User: What surface does this minibinder cover on the bacterial ribosomal protein S18 acetylase RimI?

Target: MDQISFRREVRESDVGEVRRLAEATGFFSTPEVEVAGELVLERLGKGPASGYHFLLAENYRGEVLGYSCFGPIPCTRFSFDLYWIIVHPQTQGLGLGKRLMAASEAQIATLGGTRAYIETSSQSLYHPTRRFYERCGYTLEAVLKDFYAPGDDKHIYCKSW

Starting binder: MSNERFERLVELARAILEFIRSGSASFPTLYKLFEAFLRLVERNVLTDEEREVLYRFAEEMWEAMRKRR

Backbone model:
Amino acid sequence: MDQISFRREVRESDVGEVRRLAEATGFFSTPEVEVAGELVLERLGKGPASGYHFLLAENYRGEVLGYSCFGPIPCTRFSFDLYWIIVHPQTQGLGLGKRLMAASEAQIATLGGTRAYIETSSQSLYHPTRRFYERCGYTLEAVLKDFYAPGDDKHIYCKSW
Amino acid sequence: MSNERFERLVELARAILEFIRSGSASFPTLYKLFEAFLRLVERNVLTDEEREVLYRFAEEMWEAMRKRR
Repeated sequence: MDQISFRREVRESDVGEVRRLAEATGFFSTPEVEVAGELVLERLGKGPASGYHFLLAENYRGEVLGYSCFGPIPCTRFSFDLYWIIVHPQTQGLGLGKRLMAASEAQIATLGGTRAYIETSSQSLYHPTRRFYERCGYTLEAVLKDFYAPGDDKHIYCKSW
Repeated sequence: MSNERFERLVELARAILEFIRSGSASFPTLYKLFEAFLRLVERNVLTDEEREVLYRFAEEMWEAMRKRR
């Protein structure tokens, strides 16, 4: 656990790695797991032109214990979306999520981004997710009331640098 | 290469439809899945026929989601 490195190069094996990681959390539906794999395939096939950038947290054995997927928001000059950030349940409480977020933000900055946006729901199910974003220095930028359903607001978090 | 991508997108569309029809998905999850699906359709090089098939799946997803409201 202490020997975690962050890899930017996406490999064919990562299709399986991100699917396995998403499954291991228990939070994602089958189609969400499939989307995770499809985004890796997009990156493999098109490189940076896919608009998907990855950062994979590996231990010294090459096991992927977390990853993020992010990309520039079309028709904006400096804004990025953070599409996915997932850490293995066995690493929870070890700070890997916060480290992965910081590494992702550093890569966004390298790509010319000055801000990152993350969307979530106001529902209680997502409270731990919202707390995680806040601990990473994100602030609630917008609330779109009743966006998903009555009482289920869309929350947009943002961090700039 | 586009045929292989088309077949995987069809499989994804069927999985999303099954998930919607199961009744277990939250609206935030369905919104993200639908958005991701449309982005994948728009960003791939597909024939007009392939794209039309995938948009028909999107219409089925819309109808299935509407019935949940």

Advisor: Two binder helices cover RimI's helical stretch from P31 to K46, where nonpolar P31 and V35 sit among acidic E32, E38 and E42. The second also reaches a target loop carrying F147 and Y148. All structures and outcomes here are computed predictions, untested by experiment.

User: What about the binder mutations A15→S and R39→I?

Advisor: A15, in helix 1, grazes target P31, and R39, in helix 2, rests against target Y52. The variant is predicted to bind much more weakly, with no reliable placement to show which mutation is responsible.

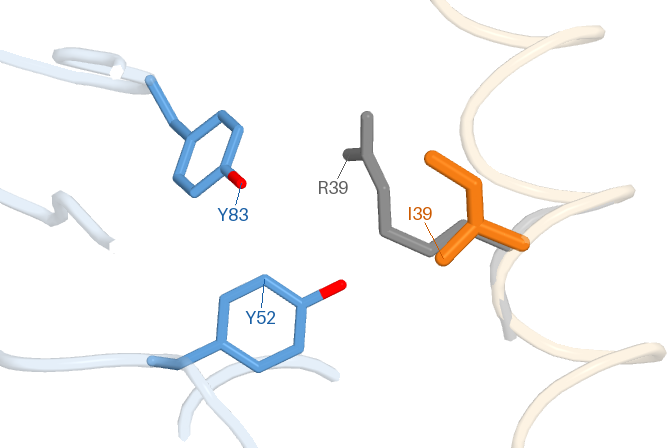
R39→I overlaid on the earlier pose near target Y52 and Y83, with the old side chain gray, the new one orange and target residues blue. Here and below, any dashes link polar atoms that lie close in one sampled model; a bond that most other predictions lack is treated as absent in the text.

User: And L33→K with R43→Y?

Advisor: In helix 2, L33 touches target P31 and E32, while R43 makes backbone hydrogen bonds with target K46 and S50. The pair is expected to hurt badly, and the pose is uncertain. Burying lysine's charge against proline may contribute.

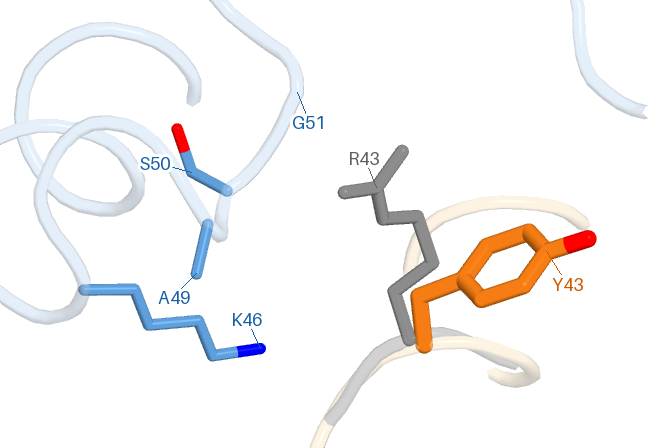
R43→Y overlaid on the earlier pose near target K46 and S50.

User: What do R8→Q and L12→N do?

Advisor: In helix 1, R8 forms a salt bridge with target E38 and touches L41, while L12 meets target V35. Predicted binding is far weaker, without a dependable pose. Removing both a charge pair and a hydrophobic contact could explain it.

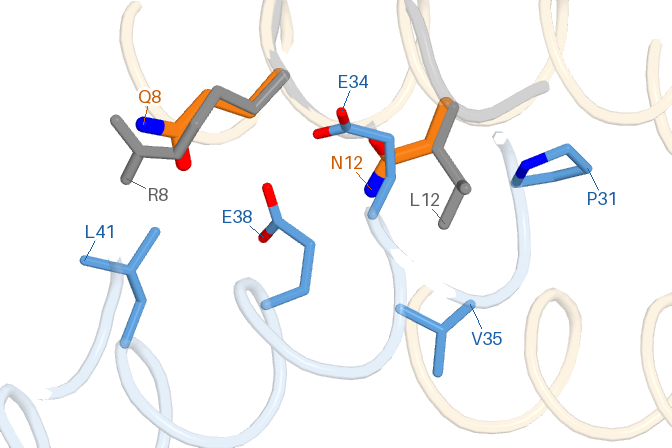
R8→Q and L12→N overlaid on the earlier pose near target V35, E38 and L41.

User: How about F27→N with R43→A?

Advisor: Binder F27, in helix 2, lies against target Y148 and A149, and R43 bonds to target K46 and S50. This variant is predicted to bind more tightly and becomes the current lead. N27 still touches Y148 and hydrogen-bonds to target D152, A43 keeps the backbone bond to K46, and binder T29 gains a bond to target Y126. The new polar contacts may account for the gain.

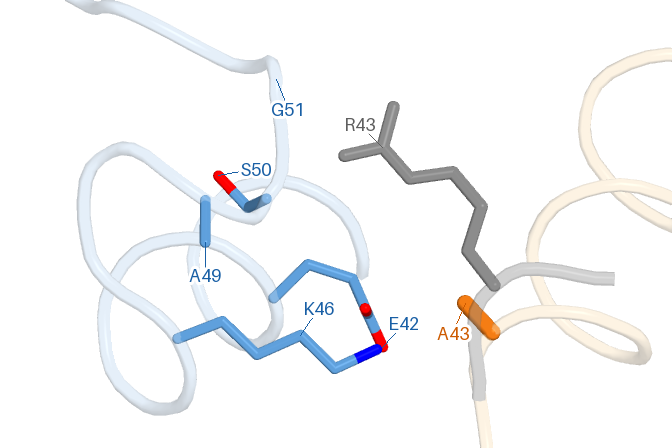
R43→A near target K46 and S50.

User: What about R5→H and I16→L?

Advisor: In helix 1, R5 pairs with target E38 and E42, and I16 touches target P31. These mutations are expected to hurt greatly. No trustworthy pose emerges, but mostly neutral histidine would probably replace those salt bridges poorly.

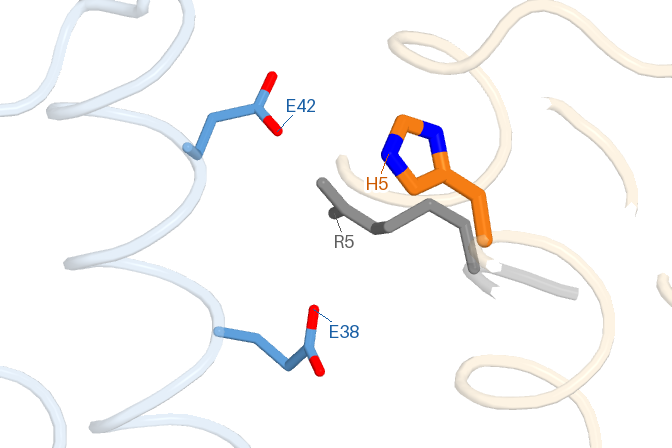
R5→H beside target E38 and E42.

User: And P28→S alone?

Advisor: P28, early in helix 2, contacts target S121, Y126 and Y148. Serine is expected to help and joins the current lead. It stays against Y148 and hydrogen-bonds to Y126, suggesting that this spot suits a small polar group.

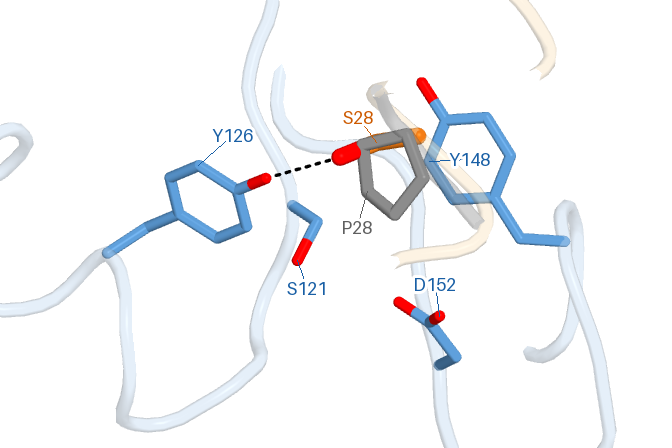
P28→S among target S121, Y126 and Y148.

User: What happens with R5→K and L40→F?

Advisor: R5 now only brushes target E42, while L40, in helix 2, touches target E38 and E42. The variant is predicted to bind much more tightly, and both mutations carry forward. K5 forms a salt bridge with E42, despite nearby target K46, and F40 spans target V35, E38, L39 and E42. The ring plausibly fills this surface better, though neither mutation is tested alone.

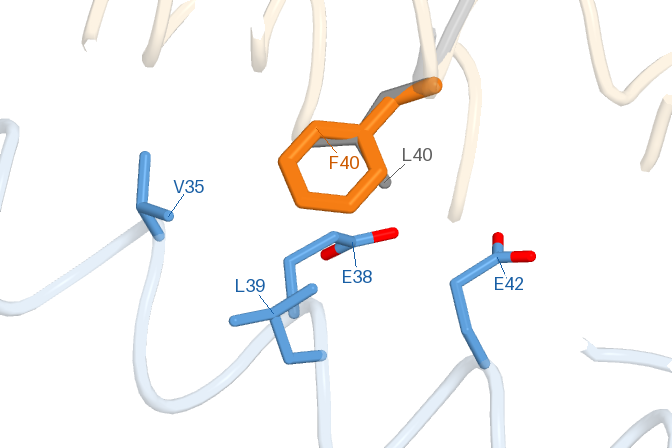
L40→F against target V35, E38, L39 and E42.

User: And R39→F?

Advisor: R39 hydrogen-bonds to target Y52 in the current lead. Phenylalanine is expected to hurt considerably. It touches Y52 without that bond, and binder N27 loses its bond to target D152, so arginine's polar end probably matters.

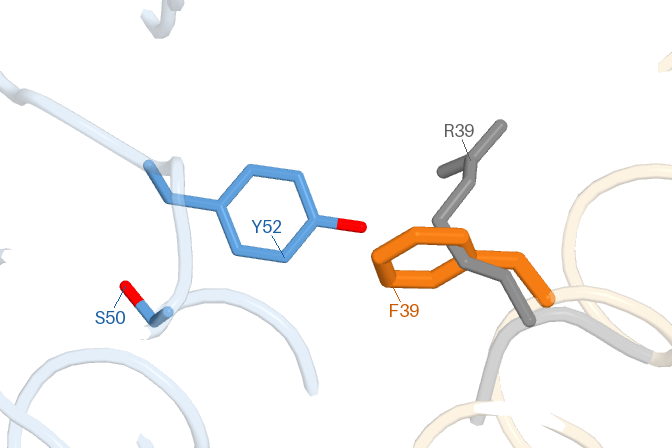
R39→F near target S50 and Y52.

User: How do R8→V and N27→V fare?

Advisor: R8 pairs with target E38 and touches L41, while N27 contacts target Y148 and D152. Predicted binding is much weaker, with no clear placement. Valine can form neither the salt bridge nor the side-chain hydrogen bond, a likely cause.

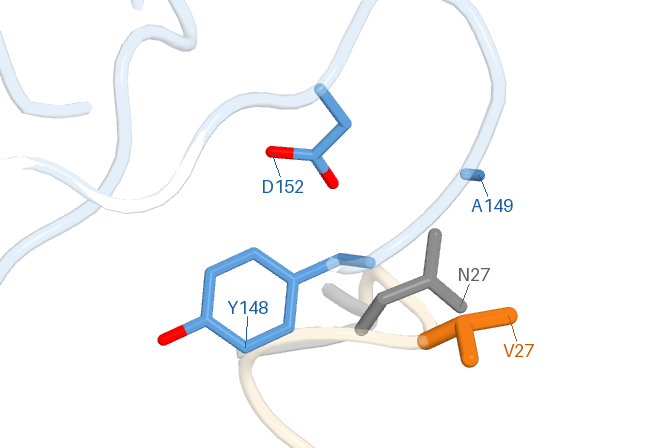
N27→V overlaid on the earlier pose near target Y148 and D152.

User: What about A15→H with F40→Y?

Advisor: A15 rests on target P31, and F40 covers target V35, E38, L39 and E42. The variant is predicted to bind far more weakly. H15 reaches target T30, P31 and E34, hydrogen-bonding to the last, but Y40 retains only E38. Its hydroxyl may fit poorly against the nonpolar patch, although H15 could share the blame.

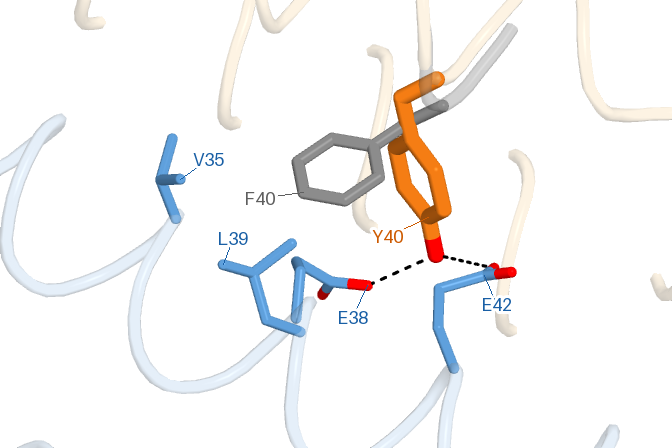
F40→Y near target V35, E38, L39 and E42.

User: And R8→I with F19→N?

Advisor: R8 engages target E38 and L41, and F19, in helix 1, covers target S29 and P31. Together the mutations are expected to hurt severely. I8 scarcely reaches E38, and N19 keeps only P31. These losses apparently outweigh gains elsewhere, including a salt bridge from binder K5 to E38.

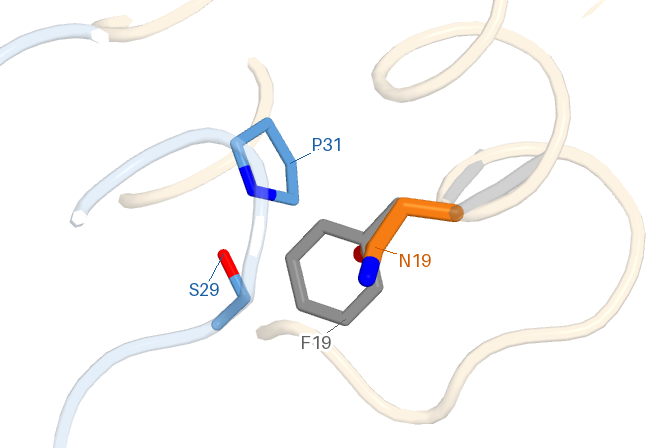
F19→N beside target S29 and P31.

User: What do L9→M and R39→L do?

Advisor: L9, in helix 1, skims target E38, and R39 bonds to target Y52. Much weaker binding is predicted, and the pose is unresolved. That fits a need for R39's polar end, without clearing M9.

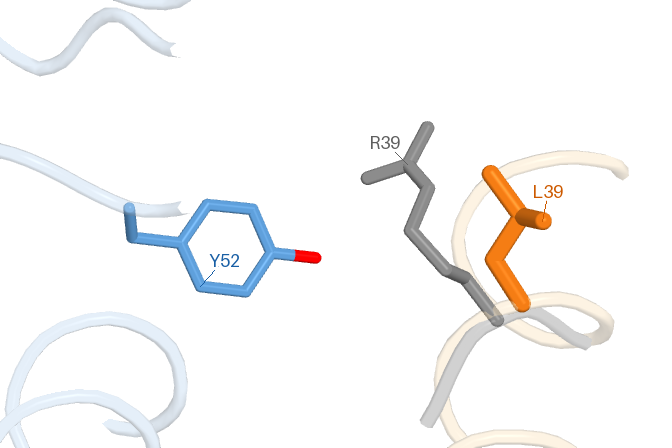
R39→L overlaid on the earlier pose near target Y52.

User: How about F19→H and T29→S?

Advisor: F19 covers target S29 and P31, while binder T29, in helix 2, touches target E32 and bonds to Y126. The variant is predicted to bind more tightly and becomes the current lead. H19 preserves the ring's contacts, and binder S29 now hydrogen-bonds to E32 instead of Y126. Binder K5 adds a salt bridge to target E38, and binder N44 bonds to target E42 and K46. This wider polar network may explain the gain.

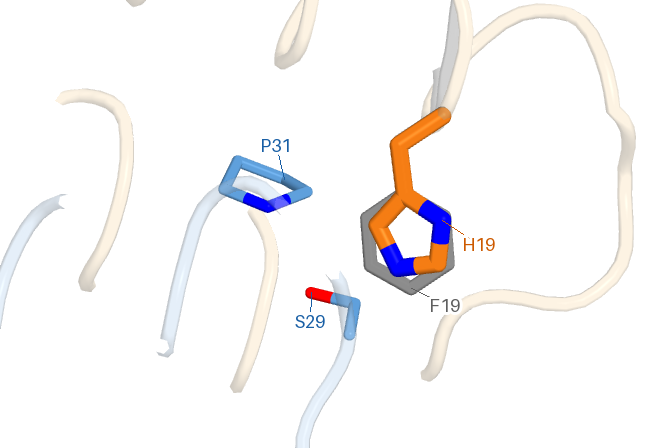
F19→H beside target S29 and P31.

User: And H19→D with S26→T?

Advisor: H19 sits against target S29 and P31, and S26, in a binder loop, touches and hydrogen-bonds to target Y126. Predicted binding is essentially unchanged, so the current lead stays. D19 bonds to target S29 and still meets P31, while T26 keeps serine's contacts, which may be why little shifts.

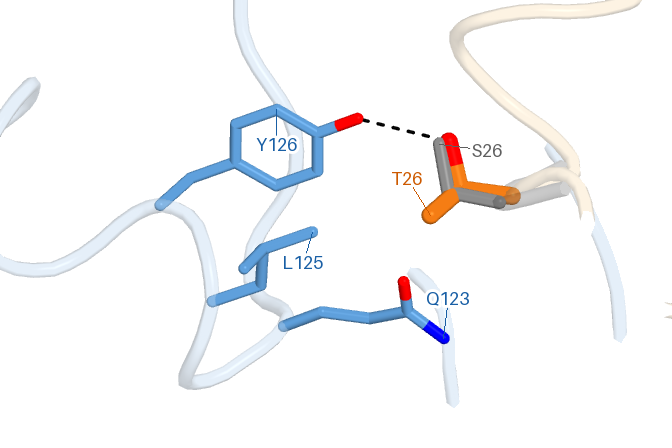
S26→T near target L125 and Y126.

User: What about K5→N and S29→H?

Advisor: K5 bridges target E38 and E42, and binder S29 bonds to target E32. The pair is expected to hurt substantially. H29 nestles against target F27 and F28 and bonds to E32 and Y126, but N5 makes no lasting contact. Losing the salt bridges may outweigh histidine's gains, or its bulk may itself be costly.

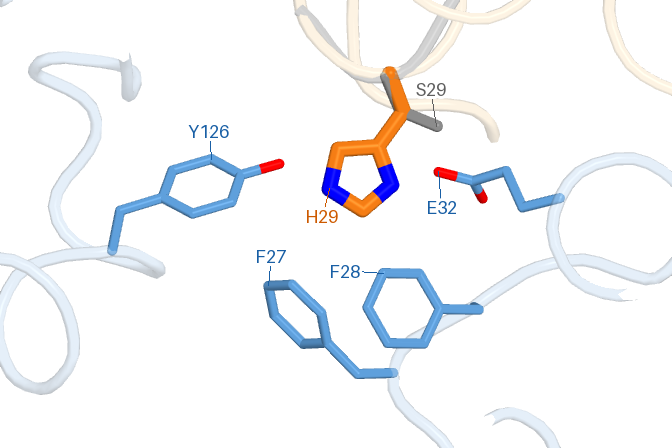
Binder S29→H among target F27, F28, E32 and Y126.

User: And R8→M with L33→F?

Advisor: R8 meets target E38 and L41, and L33 lies on target P31 and E32. This variant is predicted to bind far more weakly and cannot be placed reliably. Lost charge and crowding by the ring are both possible causes.

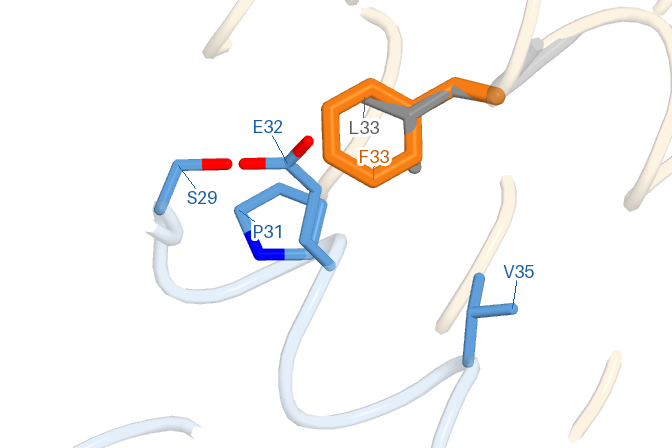
L33→F near target P31, E32 and V35.

User: Which design is best overall?

Advisor: The best predicted binder is: MSNEKFERLVELARAILEHIRSGSASNSSLYKLFEAFLRFVEANVLTDEEREVLYRFAEEMWEAMRKRR

It carries R5→K, F19→H, F27→N, P28→S, T29→S, L40→F and R43→A, and is predicted to bind much more tightly than the starting design.

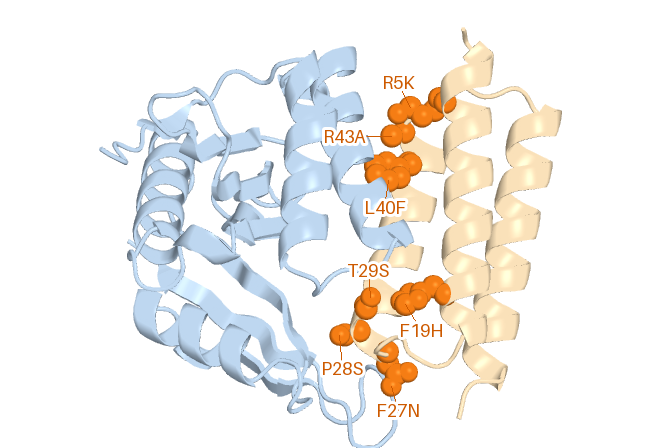
The final complex, with the target pale blue, the binder pale orange and mutated side chains as orange spheres.

User: What does this target want from a binder?

Advisor: The predictions favor positive charges at binder positions 5 and 8, facing target E38 and E42. They favor nonpolar L12, L33 and F40 over the target's P31, V35 and L39, and small polar residues at binder positions 27 to 29, bonding to target D152, Y126 and E32 respectively. Binder position 19 accepts histidine or aspartate, and alanine suffices for the backbone bond at 43.

They disfavor hydrophobic replacements for binder R39, although the final contacts do not explain why. They also argue against removing the charge at 5 or 8, lysine or phenylalanine at 33, and tyrosine at 40, though those warnings rest on paired mutations.